Interviewer: The starting design is an antibody Fv against an RNA polymerase sigma-70 region 2 domain-containing protein from Actinomycetes.

Target: MGLLDIYDTALPQVHGYLLSRCRDRTVAQDLTAETFLAAVTAARKQPTPPITTGWLIGVARHKHRHSVPDAAVSRS

Starting design: VH: EVQLVESGAEVVKPGASVKMSCKASGYNFTLYSLHWIKQTPGQGLEWIGAIDPGDGETSYTQKFKVKATLTSDKSSSTAYMQLSSLTSEDSAVYFCARVVDDYIVIFPYWGQGTSVTVSS VL: DIVMTQSPASLTVSLGQRATISCRASKSVYYKDVNLLHWYQQRPGQPPKLLIYLADELRSGVPARFNGSGSGTDFTLNIHPVEEEDAATYYCQHSYELPPTFGSGTKLEIK

Folding the sequences together gives this model.
């Protein structure tokens, strides 16, 4: 199945989860994007993990606990 | 299925304003941003700006900050773009497009385009 | 703004042959193990249609004869074998930063 379609369906839940954990909306948006990029990288691995909404929430939770500034993707 | 239906073609005079619409269906309108893209033969595809229908937040390229105004109406699931002080350079096809993610801007869904012709 | 340069501006390819379309970004669009570069097909009178995202990921429903490759600043869209329905203009687009910008397009004709 297309990874973009999986993410498109899961996006409200991933973003909503991160908004509930982050007071800064920009940080939540950065971590949301990073969750998608992590899914792309994971889809390349063998064996490929089952990339579900629950899996994506788990990745988002992990990234929130280990928050790293995302300076390369921004809006003006 | 996700659909974006744009308003019909416009023929307008120089100096006037035009307001076009993009009606969304098949998804929760407030959860995904809508973007606007201009297409001309000479300059190809140009990104104009975006609106987050959840809170009305907008962003624009510098070129279009004065020219374009983006709004939306949650109750009708419709986004709007108004172009002001029209000149012949504004004659183009204008697309609305929906992203998945606001930071990694990929356009899987497009409206059919609104043709604007500026003539006297 | 990142300038996206496509070549050639147009090409004519025989049915069943290979079409190769190049896209070059004025700045690297590589970020966190992916390339933020996407390809669209536009037939006359239609909106653009997403073909490939993140340089090499095929959109669901896009035929396997479309293939994206490249990294950093240099990217390629290959179509093999070329079919009649592939006659269209192809655009690359980056999403590395705002504004996202598009290449000038490559018109593909089938002979």
């Amino acid at each position: 199945m297309g990874l973009l379609d999986i993410y498109d369906t899961a996006l409200p839940q991933v973003h909503g989860y991160l908004l509930s954990r982050c007071r800064d909306r920009t940080v939540a948006q950065d971590l949301t994007a990073e969750t998608f990029l992590a899914a792309v990288t994971a889809a390349r691995k063998q064996p490929t993990p089952p990339i579900t909404t629950g899996w994506l929430i788990g990745v988002a939770r992990h990234k929130h606990r280990h928050s790293v500034p995302d300076a390369a993707v921004s809006r003006s | 299925e996700v659909q974006l239906v744009e308003s019909g073609a416009e023929v307008v005079k120089p100096g006037a304003s035009v307001k076009m619409s993009c009606k969304a269906s098949g998804y929760n309108f407030t959860l995904y941003s809508l973007h606007w893209i201009k297409q001309t033969p000479g300059q190809g595809l140009e990104w104009i700006g975006a609106i987050d229908p959840g809170d009305g937040e907008t962003s624009y390229t510098q070129k279009f900050k004065v020219k374009a105004t983006l709004t939306s109406d949650k109750s009708s699931s419709t986004a709007y773009m108004q172009l002001s002080s029209l000149t012949s350079e504004d004659s183009a096809v204008y697309f609305c497009a929906r992203v998945v993610d606001d930071y990694i801007v990929i356009f899987p869904y497009w409206g059919q385009g609104t043709s604007v012709t500026v003539s006297s | 703004d990142i300038v996206m340069t496509q070549s050639p501006a147009s090409l004519t390819v025989s049915l069943g042959q290979r079409a190769t379309i190049s896209c070059r970004a004025s700045k690297s669009v590589y970020y966190k193990d992916v390339n933020l570069l996407h390809w669209y097909q536009q037939r006359p009178g239609q909106p653009p249609k997403l073909l490939i995202y993140l340089a090499d990921e095929l959109r669901s429903g896009v035929p396997a004869r479309f293939n994206g490759s490249g990294s950093g600043t240099d990217f390629t869209l290959n179509i093999h074998p070329v079919e009649e329905e592939d006659a269209a203009t192809y655009y690359c687009q980056h999403s590395y930063e705002l504004p996202p910008t598009f290449g000038s397009g490559t018109k593909l004709e089938i002979k």

How does it sit?

Designer: All structures here are modeled, so every effect on binding is a prediction, not a measurement. Numbering is sequential along each chain, without an antibody scheme. The Fv lies across target helices, covering hydrophobic Leu4, Ala33, Phe36, Leu37 and Val40. Heavy-chain Asp52, Asp55 and Glu57 form salt bridges with target Arg25, heavy-chain Arg98 with target Asp8, and light-chain Lys32 with target Glu34.

Interviewer: The first round is heavy-chain V100D/P108W, in CDR-H3. What happens?

Designer: Both original residues touch target Leu4, and the valine also meets Tyr7 and Asp8. Predicted affinity decreases sharply, and no reliable pose emerges. An acid beside target Asp8 or a bulky tryptophan could be responsible.

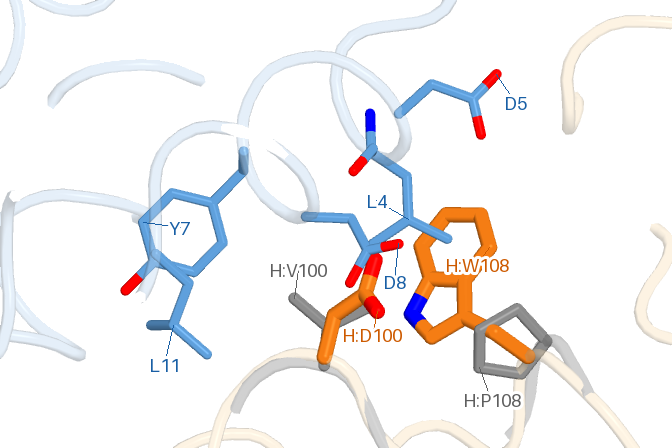
Heavy-chain V100D/P108W laid onto the earlier pose near target Leu4, Tyr7 and Asp8, with old side chains gray, new ones orange and target residues blue. Each close-up shows one of several predicted models, with close polar atoms joined by dashes; a bond that most other predictions lack is treated as absent in the text.

Interviewer: What about light-chain Y96W, in CDR-L3?

Designer: The tyrosine has no consistent target contact. The mutation is predicted to be helpful and joins the running best. Tryptophan only grazes target Arg75, but heavy-chain Ile104 gains target Phe36 and light-chain Tyr31 hydrogen-bonds to target Glu34, suggesting an indirect effect on neighboring loops.

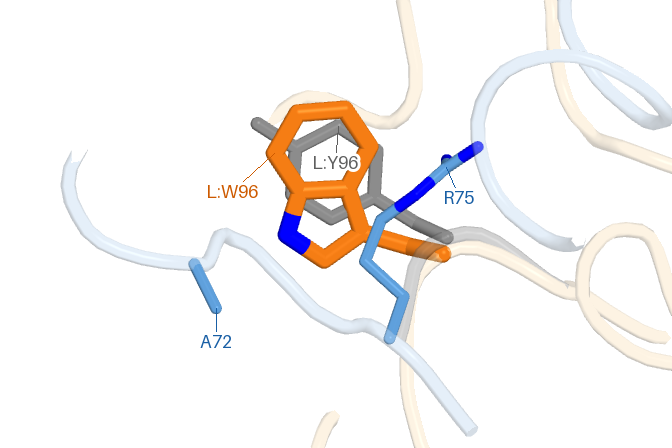
Light-chain Y96W near target Ala72 and Arg75.

Interviewer: And heavy-chain E57D with light-chain W96L?

Designer: The CDR-H2 glutamate now only brushes target Arg25, as the tryptophan does Arg75. This variant is a poorer predicted binder. Neither smaller replacement keeps a contact, and the previous round's gains vanish, which fits a supporting role for tryptophan.

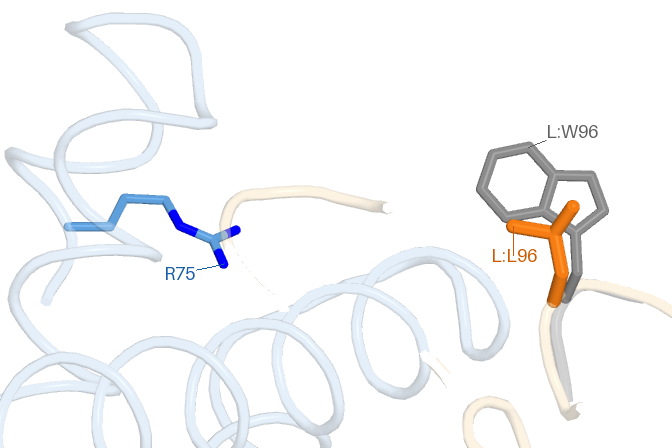
Light-chain W96L near target Arg75.

Interviewer: How does heavy-chain D55N/P108G fare?

Designer: The aspartate pairs with target Arg25, and the proline rests on target Leu4. The variant is expected to be a much weaker binder, with no dependable pose. Lost charge or a floppier CDR-H3 might explain it.

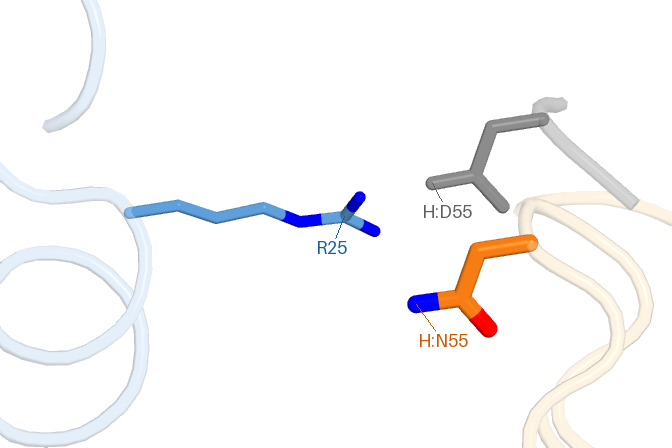
Heavy-chain D55N near target Arg25.

Interviewer: And heavy-chain D55N/V100A?

Designer: That alters the same salt bridge and the valine against target Leu4, Tyr7 and Asp8. Predicted affinity decreases greatly, again without a trustworthy pose. D55N is common to both rounds, making it a suspect, but it never appears alone.

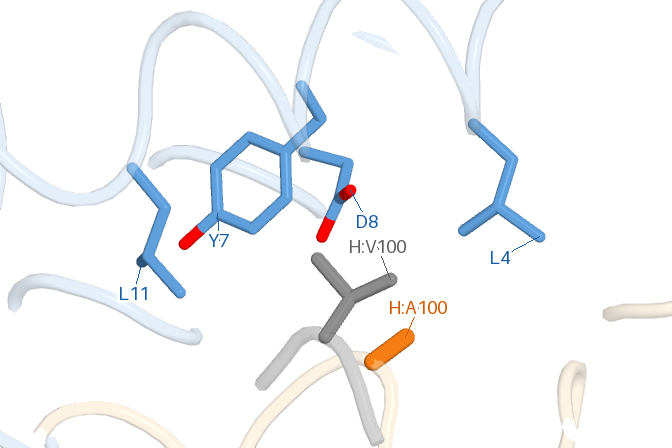
Heavy-chain V100A near target Leu4, Tyr7, Asp8 and Leu11.

Interviewer: What comes of heavy-chain D101F with light-chain Y31K?

Designer: The CDR-H3 aspartate touches target Ala33, while the CDR-L1 tyrosine meets target Glu34, Leu37 and Arg75. The pair is predicted to be harmful. Phenylalanine reaches target Tyr7, Ala33 and Phe36, but lysine finds no lasting partner. The added packing may not repay the loss of the tyrosine.

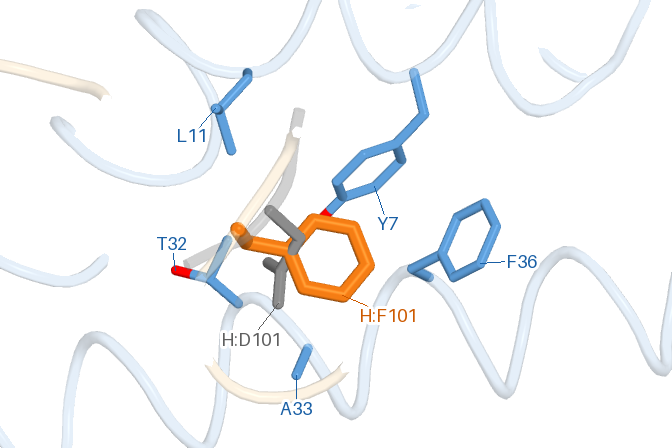
Heavy-chain D101F near target Tyr7, Ala33 and Phe36.

Interviewer: What about heavy-chain G54Y/Y103K?

Designer: The CDR-H2 glycine makes no regular contact, and the CDR-H3 tyrosine hydrogen-bonds to target Gln29 and touches Asp30 and Ser74. Predicted affinity increases greatly, so both mutations enter the running best. Lysine lies along target Gln29 and Ala33 and forms a salt bridge with Asp30, while heavy-chain Asp101 gains a hydrogen bond to target Ala33's backbone. The new tyrosine has no stable contact. Charge pairing is a plausible reason, though the two mutations aren't separated.

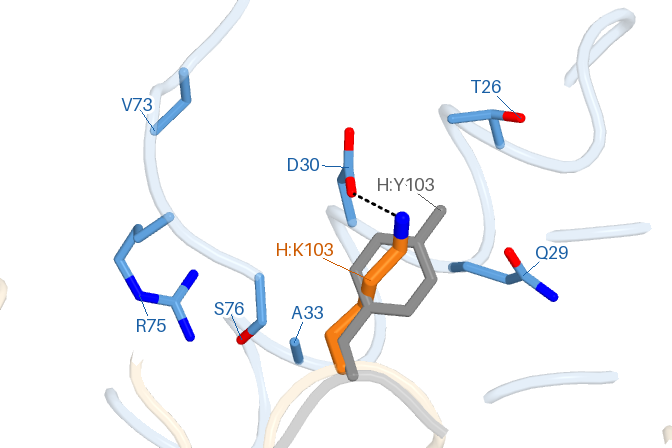
Heavy-chain Y103K near target Gln29, Asp30 and Ala33.

Interviewer: And heavy-chain D101M with light-chain Y53S?

Designer: The aspartate hydrogen-bonds to target Tyr7 and Ala33. The tyrosine, a framework residue, covers target Leu4 and hydrogen-bonds to its backbone. The result is a far poorer predicted binder. Methionine contacts target Tyr7, Ala33 and Phe36, but serine scarcely reaches Leu4. The lost hydrogen bonds probably matter, as may the loss of heavy-chain Asp55's salt bridge.

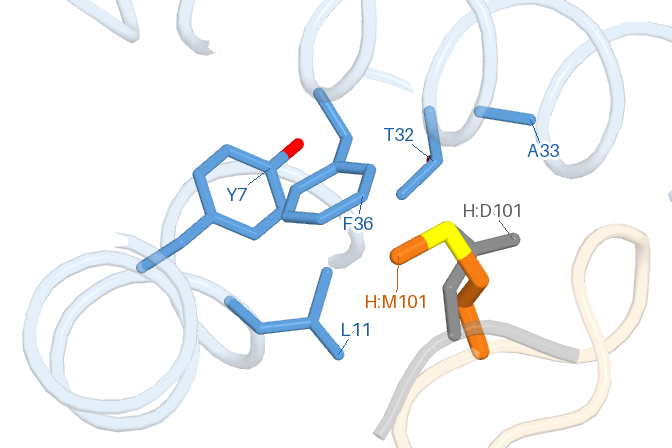
Heavy-chain D101M near target Tyr7, Ala33 and Phe36.

Interviewer: How about heavy-chain D52E with light-chain Y53R?

Designer: This CDR-H2 aspartate pairs with target Arg25, and the tyrosine holds target Leu4. The combination is predicted to be very harmful. No convincing pose forms, so contacts can't explain it, though a longer acid or a charge beside leucine might fit badly.

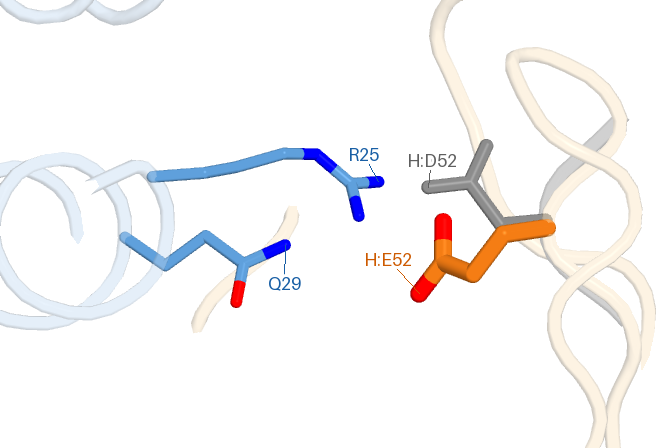
Heavy-chain D52E laid onto the earlier pose near target Arg25 and Gln29.

Interviewer: What does heavy-chain D101V with light-chain Y31E do?

Designer: The aspartate bonds to target Tyr7 and Ala33, and the tyrosine engages target Glu34 and Leu37. Predicted affinity decreases. Valine nestles among target Leu11, Thr32, Ala33 and Phe36, while glutamate makes no steady contact, perhaps repelled by Glu34. Again, extra packing comes at the expense of hydrogen bonding.

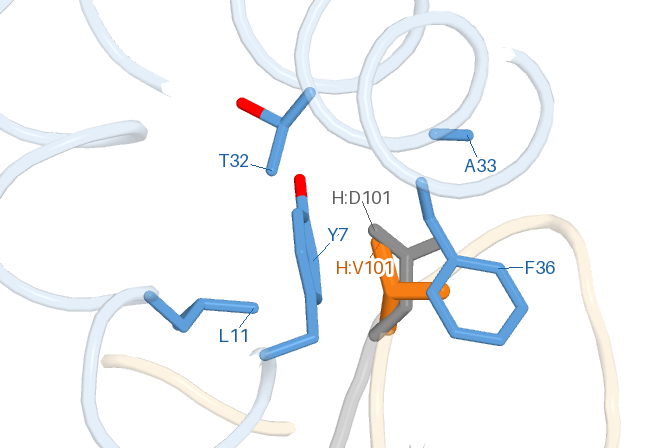
Heavy-chain D101V near target Leu11, Thr32, Ala33 and Phe36.

Interviewer: And heavy-chain V100A/D102N?

Designer: The valine sits against target Leu4, Tyr7 and Asp8, and the aspartate skims target Gln29. This is a better predicted binder and becomes the running best. Both new side chains touch the target only lightly. Elsewhere, heavy-chain Tyr54 gains target Arg25, and light-chain Tyr53 and Glu57 gain target Phe36 and Val40, respectively, although heavy-chain Glu57 loses its salt bridge and Asp101 its bond to target Ala33. The interface may be resettling. V100A is evidently acceptable here, despite its earlier result with D55N.

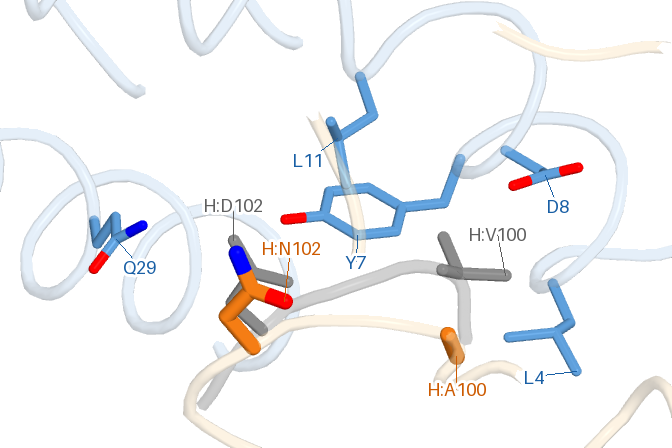
Heavy-chain V100A/D102N near target Leu4, Tyr7, Leu11 and Gln29.

Interviewer: What about heavy-chain D101I with light-chain Y53K?

Designer: The aspartate hydrogen-bonds to target Tyr7 and touches Ala33, while the tyrosine spans target Leu4 and Phe36. The variant is expected to be a far weaker binder. Isoleucine meets target Tyr7, Ala33 and Phe36, and lysine touches Leu4, but neither keeps its predecessor's hydrogen bond. That may be the cost, along with reduced packing by heavy-chain Lys103.

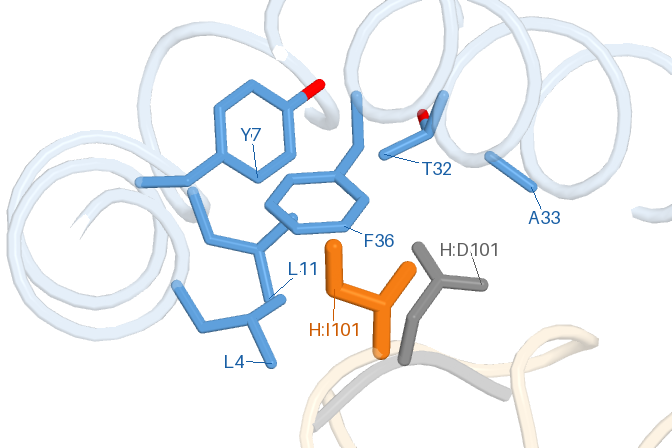
Heavy-chain D101I near target Tyr7, Ala33 and Phe36.

Interviewer: How does heavy-chain N102S with light-chain Y53G fare?

Designer: The asparagine grazes target Gln29, and the tyrosine contacts target Leu4 and Phe36. Together the mutations are predicted to be harmful. Serine keeps the faint contact, whereas glycine hardly meets Leu4, and heavy-chain Tyr32 loses its hydrogen bond to target Asp8. Removing the tyrosine side chain seems the likelier cause.

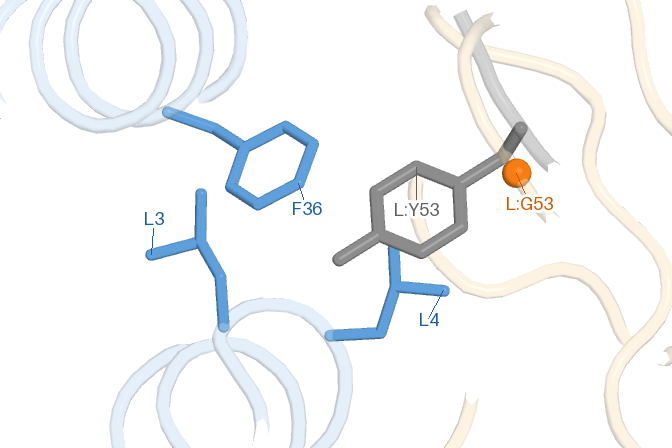
Light-chain Y53G near target Leu3, Leu4 and Phe36.

Interviewer: And heavy-chain Y54D/D101H?

Designer: The tyrosine leans on target Arg25, and the aspartate on target Tyr7 and Ala33. Predicted affinity decreases steeply, even though the new aspartate forms a salt bridge with Arg25 and histidine hydrogen-bonds to target Gln29's backbone. The Tyr7 hydrogen bond disappears and heavy-chain Lys103 loses packing, so histidine may be crowding the loop.

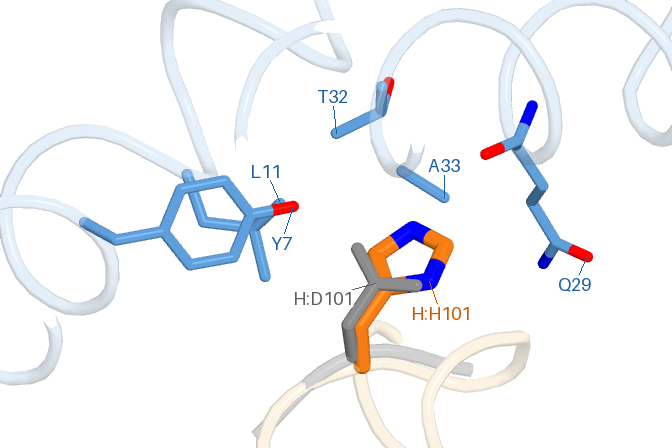
Heavy-chain D101H near target Tyr7, Gln29, Thr32 and Ala33.

Interviewer: What happens with light-chain Y53L/L54Y?

Designer: The tyrosine touches target Leu4 and Phe36, and the CDR-L2 leucine touches target Phe36 and Val40. The swap is predicted to be harmless but brings no clear gain, so the running best stands. The new leucine loses contact, while the new tyrosine lies against target Leu3, Leu37 and Val40, hydrogen-bonds to Tyr7 and makes a backbone hydrogen bond with Arg44. It may compensate for the tyrosine removed next door.

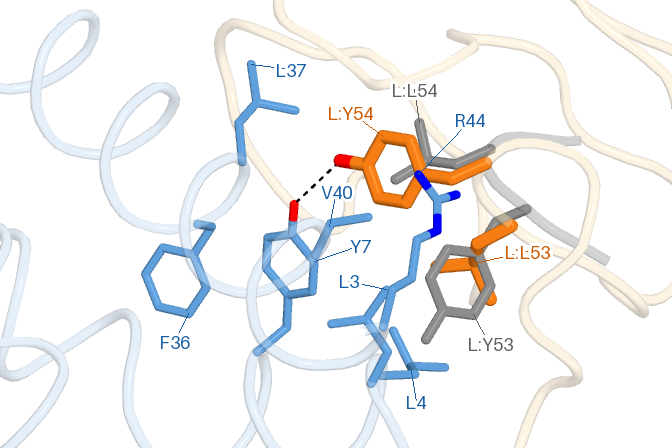
Light-chain Y53L/L54Y near target Leu3, Leu4, Tyr7, Val40 and Arg44.

Interviewer: Which design is best overall?

Designer: The one with heavy-chain G54Y/V100A/D102N/Y103K and light-chain Y96W. It is expected to be a much stronger binder than the start, and its interface is modeled with confidence.

Final design: VH: EVQLVESGAEVVKPGASVKMSCKASGYNFTLYSLHWIKQTPGQGLEWIGAIDPYDGETSYTQKFKVKATLTSDKSSSTAYMQLSSLTSEDSAVYFCARVADNKIVIFPYWGQGTSVTVSS VL: DIVMTQSPASLTVSLGQRATISCRASKSVYYKDVNLLHWYQQRPGQPPKLLIYLADELRSGVPARFNGSGSGTDFTLNIHPVEEEDAATYYCQHSWELPPTFGSGTKLEIK

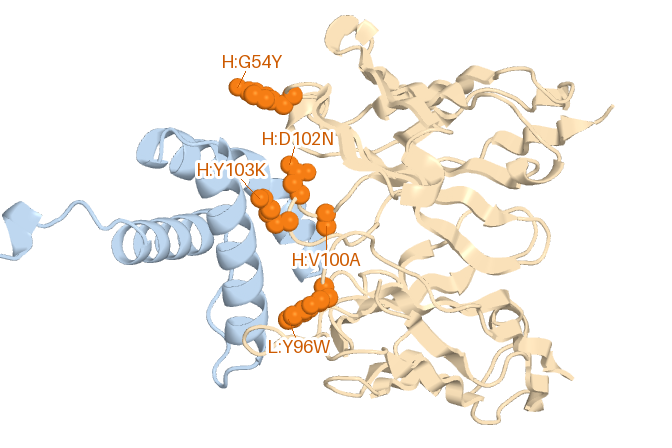
The final complex, with the target pale blue, the binder pale orange and side chains that differ from the start as orange spheres.

Interviewer: So what does this target want from a binder?

Designer: The predictions favor hydrophobic cover bordered by matching charges. Heavy-chain Ile104 and light-chain Val34 and Leu54 cover the target helix from Ala33 to Val40. Heavy-chain Asp52, Arg98 and Lys103 complement target Arg25, Asp8 and Asp30, respectively, and light-chain Lys32 complements target Glu34.

They also favor side chains that both pack and hydrogen-bond: light-chain Tyr31 and Tyr53, and heavy-chain Tyr32 and Asp101. Light-chain Trp96 appears to help indirectly.

They disfavor variants that put a hydrophobic or bulky residue at heavy-chain 101, put a charge at light-chain 31, neutralize heavy-chain Asp55, replace heavy-chain Pro108, or remove light-chain Tyr53 without a neighboring tyrosine to compensate. Each of those cautions comes from paired mutations, so the blame on any single position remains an inference.